The target was a DUF3717 domain-containing protein from Burkholderiales.

Target sequence: MADITLTELEAAINYWRSVSPAAGDEMKLCREASALSRPYALMIVEHASSVSLTALDDAARSAWEAYQRHRG

Starting nanobody, numbered sequentially rather than by an antibody scheme: QVQLQESGGGLVQPGGSLRLSCAASGFTDALSVMSWVRQAPGEGREWVSAIIVGGGDTYYADSVKGRFTIARDNVKNTLYLLMDSLKSDDTAVYYCARVSYNSATGKLRYIWGQGTQVTVSS

Structure prediction before any mutation:
């Protein structure tokens, strides 16, 4: 089964950061970027190199799949 | 350039509470994780809690779940660790860390604070 690497996950997060305009002075993450940041943060602190697509929650999976469709 | 300074450590009895602070100076817009990491005498470093900058979700190691709370004040650029129900096993130097991923090299970059001592002893 396909796993998502930390590099791919960061690319997805940065895509969503780029398409959602910043609000206010803070670097708030939009909903899609925030959802993907959950597996991203855990991978960093636990030193994992990838995460299974089936381990993503619904919000993270939706954000990932929408990003994949954009990549075409 | 980001620099980190911890404070709030001290001596406390078992069952007690402490609040650690980590003041961040400098500025970056890079995606990053902030984490509390502790090192007990004679042991390696162990992550205890984390938050992603700009996100609301928090993460805890099993050893501290239900007892520790991480929080970030975005206005003050300050990270906190609220520690309740402290046990002697929590005795360690507590470090604040900012971790970013360099996708071009595939490597993590760590910025560490100086550490603050927490001692839980009767």
């Amino acid at each position: 089964m396909a796993d998502i690497t930390l590099t791919e996950l960061e690319a997805a997060i940065n895509y969503w950061r780029s398409v959602s305009p910043a609000a206010g002075d803070e670097m708030k993450l939009c909903r899609e970027a925030s959802a993907l940041s959950r597996p991203y943060a855990l991978m960093i602190v636990e030193h994992a190199s990838s995460v299974s697509l089936t381990a993503l929650d619904d919000a993270a999976r939706s954000a990932w799949e929408a990003y994949q469709r954009h990549r075409g | 350039q980001v620099q980190l300074q911890e404070s709030g450590g001290g001596l406390v009895q078992p069952g007690g509470s402490l609040r650690l602070s980590c003041a961040a100076s400098g500025f970056t817009d890079a995606l990053s994780v902030m984490s509390w990491v502790r090192q007990a005498p004679g042991e390696g470093r162990e992550w205890v809690s984390a938050i992603i900058v700009g996100g609301g979700d928090t993460y805890y190691a099993d050893s501290v779940k239900g007892r520790f709370t991480i929080a970030r004040d975005n206005v003050k650029n300050t990270l906190y660790l609220l520690m309740d129900s402290l046990k002697s096993d929590d005795t360690a130097v507590y470090y604040c860390a900012r971790v970013s991923y360099n996708s071009a090299t595939g490597k993590l970059r760590y910025i560490w604070g100086q550490g603050t001592q927490v001692t839980v002893s009767s």

All structures and binding outcomes described here were predicted by computation, not measured.

## Variant 1

Following G54D and Y101K, the target was predicted to be bound far worse than by the starting design, the first reference. In the binder's CDR2, Gly54 had made a backbone-to-backbone hydrogen bond with target Leu29. In CDR3, Tyr101 had packed against target Leu6, Thr7 and Glu10 and hydrogen-bonded to Thr7. Either site may have been intolerant of charge, but no reliable pose emerged to show which.

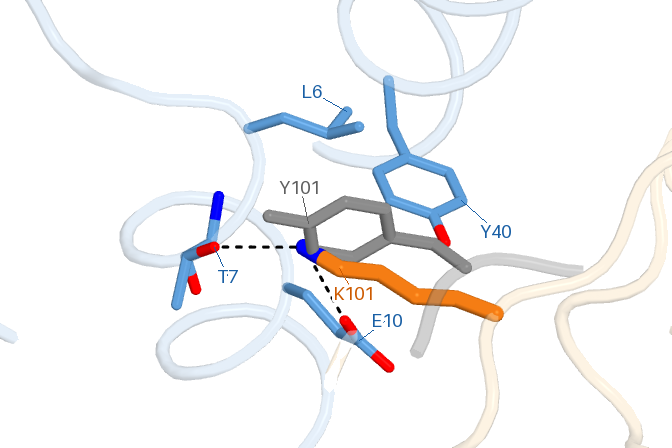
Y101K beside target Leu6, Thr7 and Glu10, with the old side chain gray, the new one orange and target residues blue. Dashes in these pictures mark polar contacts in a single prediction; the discussion ignores those that don't recur across predictions.

## Variant 2

Taken on its own, A30P appeared binding-neutral in the prediction and was not kept. In CDR1, Ala30 had only grazed target Arg17, whereas proline rested against target Met27 and Leu29. Binder Ser103 also gained a hydrogen bond to target Glu10. Two losses may have offset this: the bond from binder Asp29's backbone to target Arg17, and binder Ile52's contact with target Tyr40.

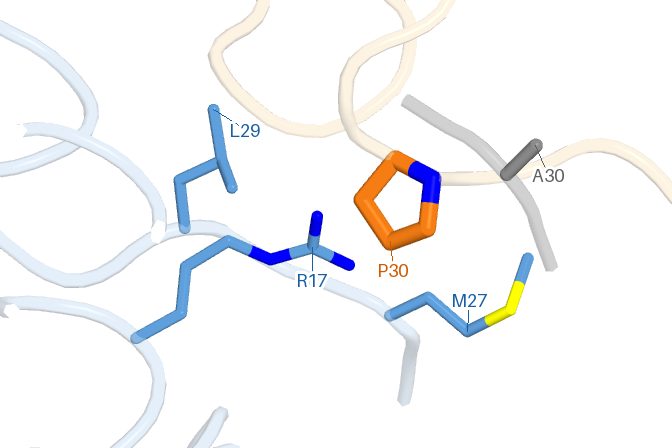
A30P near target Arg17, Met27 and Leu29, with the old binder laid onto the new pose.

## Variant 3

The D29R and G55A variant's predicted affinity was higher than the reference's, and it became the new reference. Binder Arg29 kept the backbone bond to target Arg17, while Ala55 brushed target Ser34 and Ser37 as well as Leu29. These small differences did not explain the gain, and neither mutation could be credited alone.

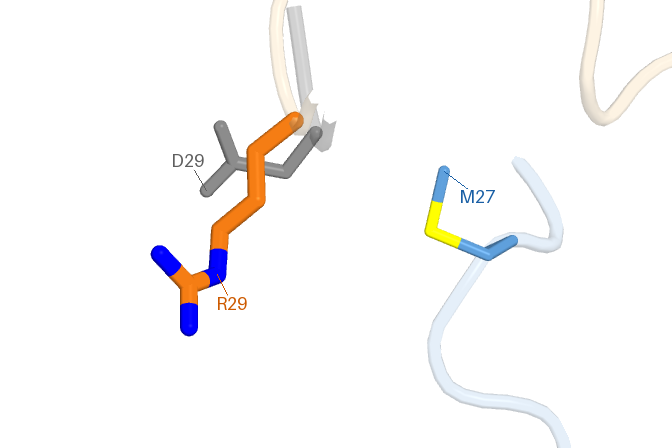
D29R near target Met27.

## Variant 4

With R29N, I52L and S103D, computed binding came out far weaker than for the reference. Binder Ile52 had sat against Ser37, Tyr40 and Ala41 on a target helix, and binder Ser103 had lain near target Glu10, which might repel an aspartate. The variant could not be placed with confidence, leaving the cause open.

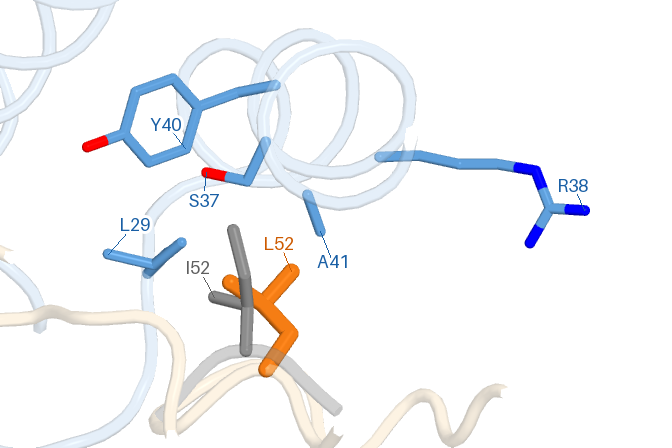
I52L among target Ser37, Tyr40 and Ala41.

## Variant 5

Following G54I and Y101N, the target was expected to be bound less well than by the reference. Binder Ile54 packed against target Leu29 but lacked glycine's backbone bond. Binder Asn101 hydrogen-bonded to target Thr7 and Glu10 but packed only against Leu6. The salt bridge from binder Asp57 to target Arg38 also disappeared, and new contacts elsewhere apparently did not compensate.

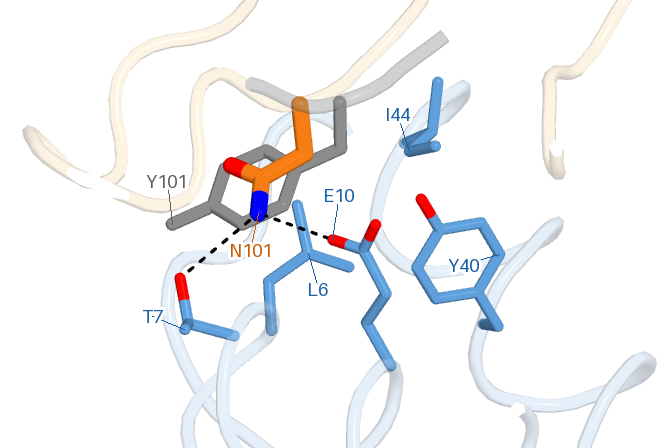
Y101N beside target Leu6, Thr7 and Glu10.

## Variant 6

Taken together, R29Q, L31K and G54Y appeared to disfavor predicted binding strongly, and gave no dependable pose. Binder Leu31 had nestled against target Ile13 and Tyr40, a hydrophobic patch where lysine's charge would plausibly be costly. Tyrosine could also have crowded the backbone pairing at binder position 54.

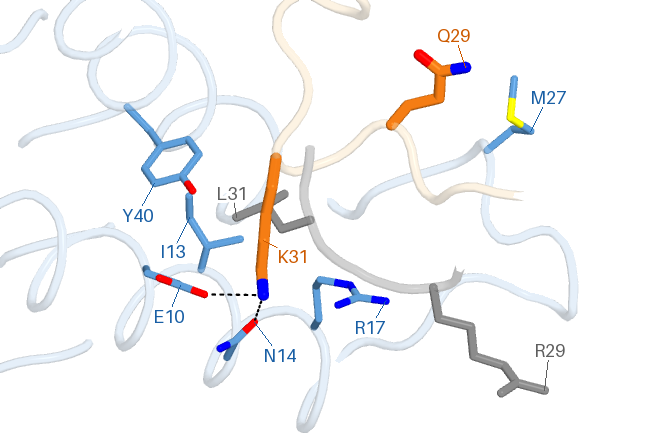
L31K and R29Q with target Ile13, Arg17, Met27 and Tyr40.

## Variant 7

The modelled affinity of the L31V, Y101R and L108I variant was far lower than the reference's. All three original side chains had supplied packing, including binder Leu108 against target Ile44. Shortening one, charging another and reshaping the third may have spoiled the fit, though there was no trustworthy structure to check.

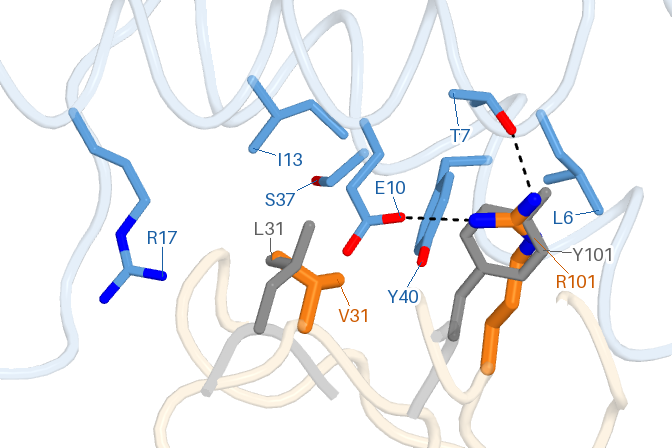
Y101R and L31V with target Leu6, Thr7, Glu10, Ile13 and Tyr40.

## Variant 8

With A30P, now alongside Arg29 and Ala55 in the binder, predicted binding came out weaker than for the reference. Proline reached target Met27, though this time not Leu29, and binder Ser103 again bonded to target Glu10. Binder Arg29 lost its bond to target Arg17, and binder Tyr101 its packing against target Glu10. The effect of this previously neutral mutation seemed to depend on its surroundings.

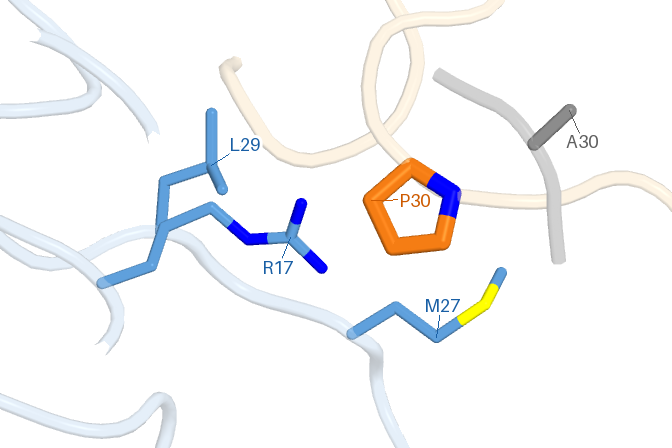
A30P near target Arg17, Met27 and Leu29, with the old binder superimposed on the new pose.

## Variant 9

Following I52K, A55S and L108F, the target was predicted to be bound far worse than by the reference. No convincing pose was found. Lysine would bring charge to the binder's packing site at target Tyr40 and Ala41, and phenylalanine might crowd target Ile44, but these effects were not separated.

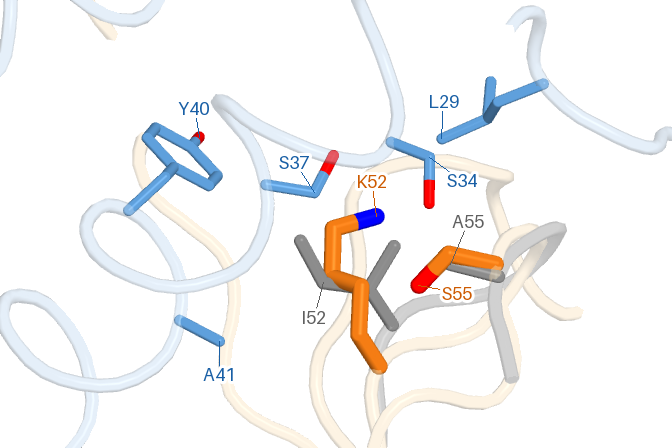
I52K and A55S near target Leu29, Ser34, Ser37, Tyr40 and Ala41.

## Variant 10

Taken on its own, L31Y appeared to disfavor modelled binding heavily. Tyrosine retained leucine's contacts with target Ile13 and Tyr40, added Glu10 and Arg17, and hydrogen-bonded to Asn14. However, binder Arg29, Trp47 and Ile52 lost their contacts with target Arg17, Glu46 and Tyr40, respectively. The larger ring may have won local contacts by unsettling the wider interface.

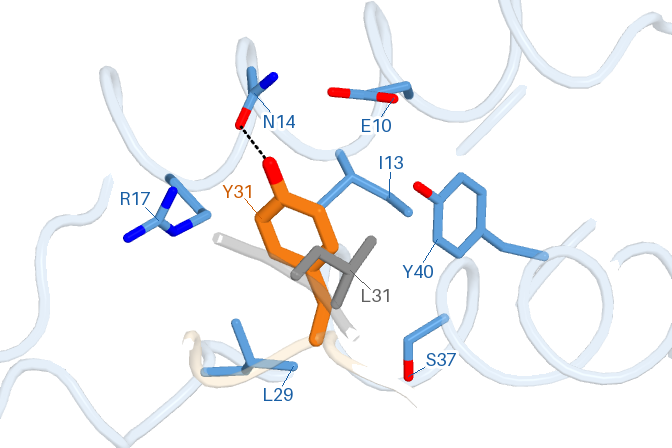
L31Y among target Ile13, Asn14, Arg17 and Tyr40, with the old binder laid onto the new pose.

## Variant 11

Seemingly, the I52L and A55G variant's computed affinity was lower than the reference's. Binder Leu52 traded target Ala41 for Leu29, and restoring Gly55 removed alanine's light contacts. Binder Tyr101 also slipped off target Glu10. Isoleucine's branching, alanine's methyl group or both may have mattered.

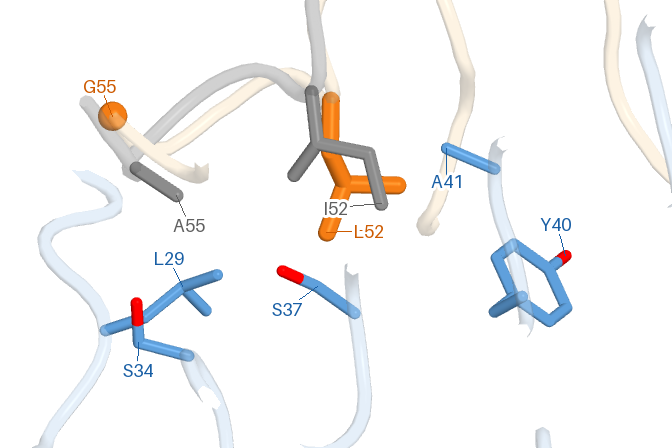
I52L and A55G near target Leu29, Ser37, Tyr40 and Ala41.

## Variant 12

With V33Y, S35N and Y59A, predicted binding came out much weaker than for the reference, with no reliable pose. Binder Val33 had fitted against target Tyr40, Ala41 and Ile44, binder Ser35 had skimmed target Val45, and binder Tyr59 had covered target Arg38, Ala41 and Leu42. The mutations plausibly overfilled one spot on this helix while uncovering another.

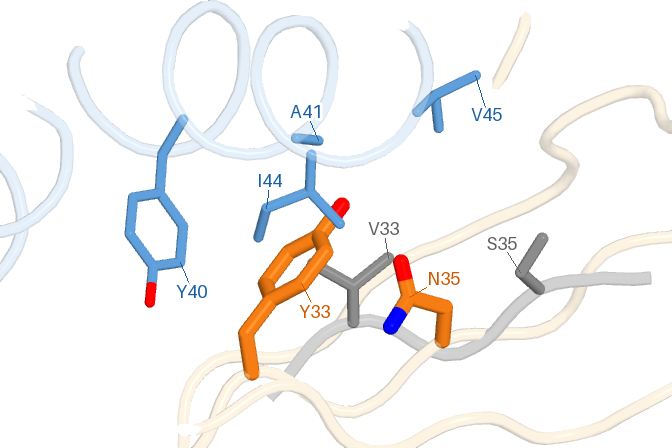
V33Y and S35N beside target Tyr40, Ala41, Ile44 and Val45.

## Variant 13

Following I52T alone, the target was expected to be bound far worse than by the reference. The complex could no longer be modelled confidently. Threonine shares isoleucine's branching but is shorter and polar, suggesting that the surface at target Ser37, Tyr40 and Ala41 needed a fuller hydrophobic partner.

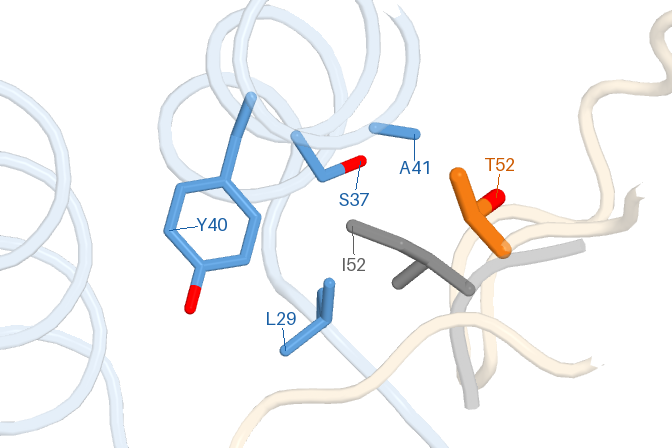
I52T beside target Ser37, Tyr40 and Ala41.

## Variant 14

As a pair, R29W and D57E appeared to disfavor computed binding sharply. Binder Glu57 preserved the packing and salt bridge with target Arg38, but binder Trp29 made no lasting contact, forfeiting the bond to target Arg17. Binder Ile52 also left target Tyr40. Similar losses had been tolerated in variant 2, so the contacts did not account for so large a drop.

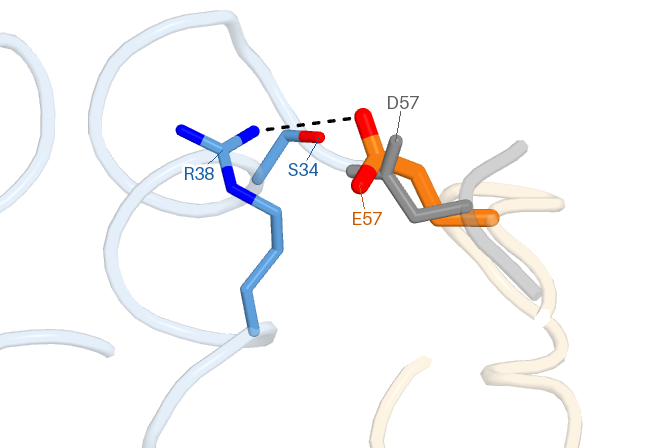
D57E near target Ser34 and Arg38.

## Variant 15

The G54I variant's predicted affinity was lower than the reference's. Isoleucine gained packing against target Met27 and Leu29 but gave up the backbone bond to Leu29. As in variant 5, binder Asp57 lost its salt bridge to target Arg38, and here the bond to target Arg17 went too. Glycine's lack of a side chain probably let CDR2 sit close to the target.

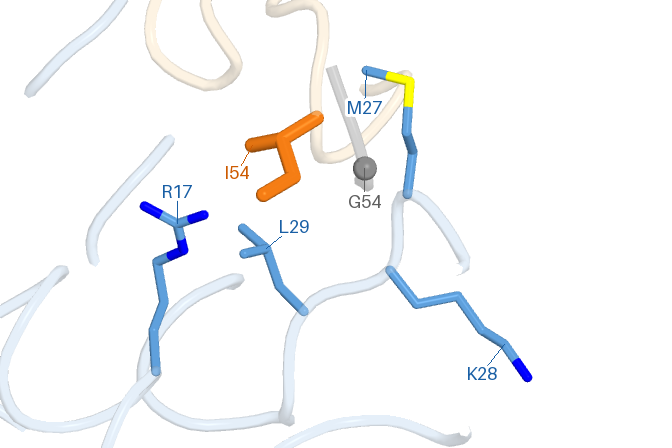
G54I beside target Met27, Lys28 and Leu29.

## Variant 16

With D57A, modelled binding came out weaker than for the reference. Alanine still touched target Arg38 but could not form aspartate's salt bridge. No other contact changed, which made this the clearest suggestion that the charge pair contributed.

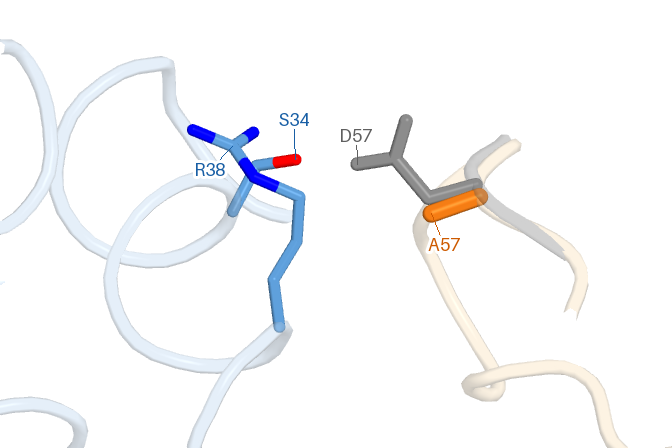
D57A near target Ser34 and Arg38.

## Variant 17

Following A30P, T58R and V99I, the target was predicted to be bound better than by the reference, and all three mutations were carried forward. Binder Pro30 met target Met27, binder Arg58 made no persistent contact, and binder Ile99 took over valine's packing against target Ile44. Other shifts echoed variant 8, and binder Leu31 also exchanged target Tyr40 for Leu29. Since A30P alone had hurt this reference, the benefit presumably required T58R, V99I or both, perhaps through isoleucine's extra hydrophobic bulk.

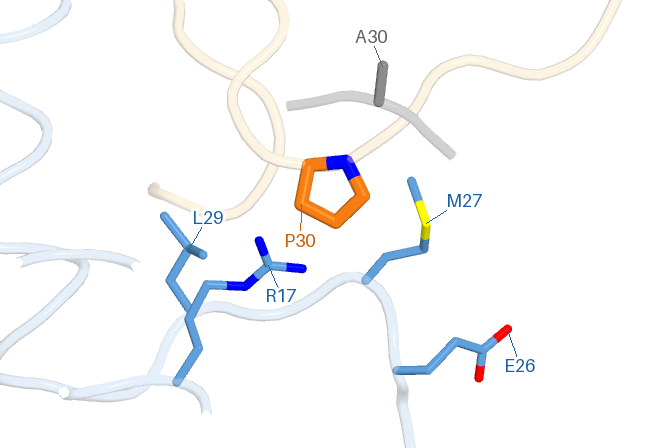
A30P near target Arg17, Glu26, Met27 and Leu29, with the old binder overlaid on the new pose.

## Variant 18

Taken on its own, S100T appeared to favor predicted binding and joined the reference. Neither serine nor threonine at this CDR3 position touched the target consistently, so contacts offered no explanation. Threonine's branching might have steadied the loop between binder Ile99 and Tyr101.

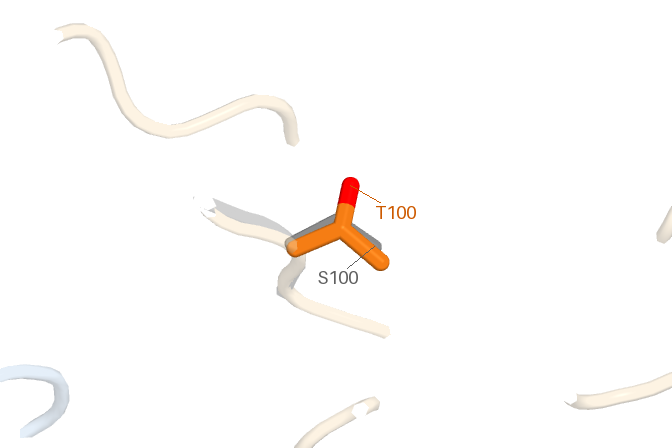
S100T, with no target residue close enough to be drawn.

## Variant 19

The computed affinity of the I99F, Y101L and L108I variant was far below the reference's, and its pose was uncertain. Binder Ile99 and Leu108 had shared target Ile44, where an aromatic ring or altered branching may have fitted poorly. Binder Leu101 also lacked tyrosine's ring and hydroxyl group for engaging target Leu6 and Thr7.

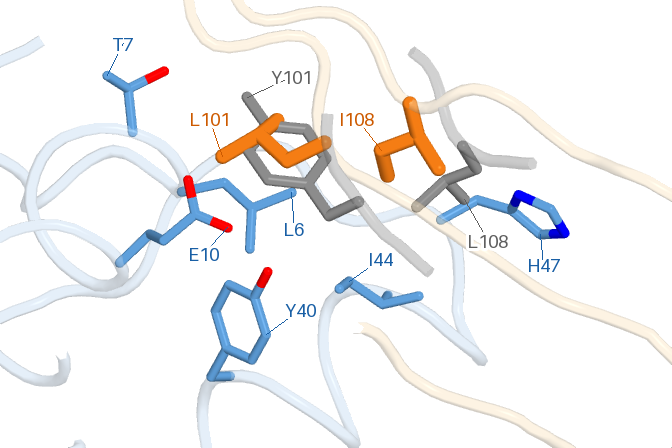
Y101L and L108I with target Leu6, Thr7 and Ile44.

## What the predictions favored

The best design was variant 18, carrying D29R, A30P, G55A, T58R, V99I and S100T. It had a confidently modelled interface and was predicted to bind far better than the starting nanobody.

Final sequence: QVQLQESGGGLVQPGGSLRLSCAASGFTRPLSVMSWVRQAPGEGREWVSAIIVGAGDRYYADSVKGRFTIARDNVKNTLYLLMDSLKSDDTAVYYCARITYNSATGKLRYIWGQGTQVTVSS

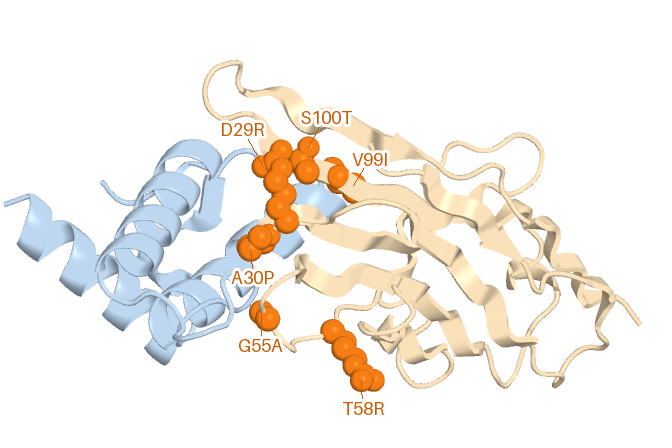
The whole final complex, with the target pale blue, the binder pale orange and side chains that differ from the start as orange spheres.

The predictions favored close, largely hydrophobic packing along the target helix from Ser37 to Glu46. The binder supplied this with aliphatic Val33, Ile52, Ile99 and Leu108 and aromatic Trp47 and Tyr59. Around that core, binder Leu31 covered target Ile13, Leu29 and Tyr40, binder Pro30 met target Met27, and binder Tyr101 and Ser103 provided packing and hydrogen bonds around target Thr7 and Glu10.

Single mutations gave the firmest support to four binder preferences: a moderately sized leucine at 31, a hydrophobic isoleucine at 52, glycine at 54 for backbone pairing with target Leu29, and aspartate at 57 opposite target Arg38. The case for binder Val33, Tyr59, Tyr101 and Leu108 rested on combined mutations, and Trp47 was never varied.

The predictions argued against a bulky ring at binder position 31, polarity at 52, large side chains at 54 and loss of the charge at 57. Extra contacts alone were a poor guide. The favored designs kept these anchors and combined changes at the interface's edge with conservative ones in CDR3.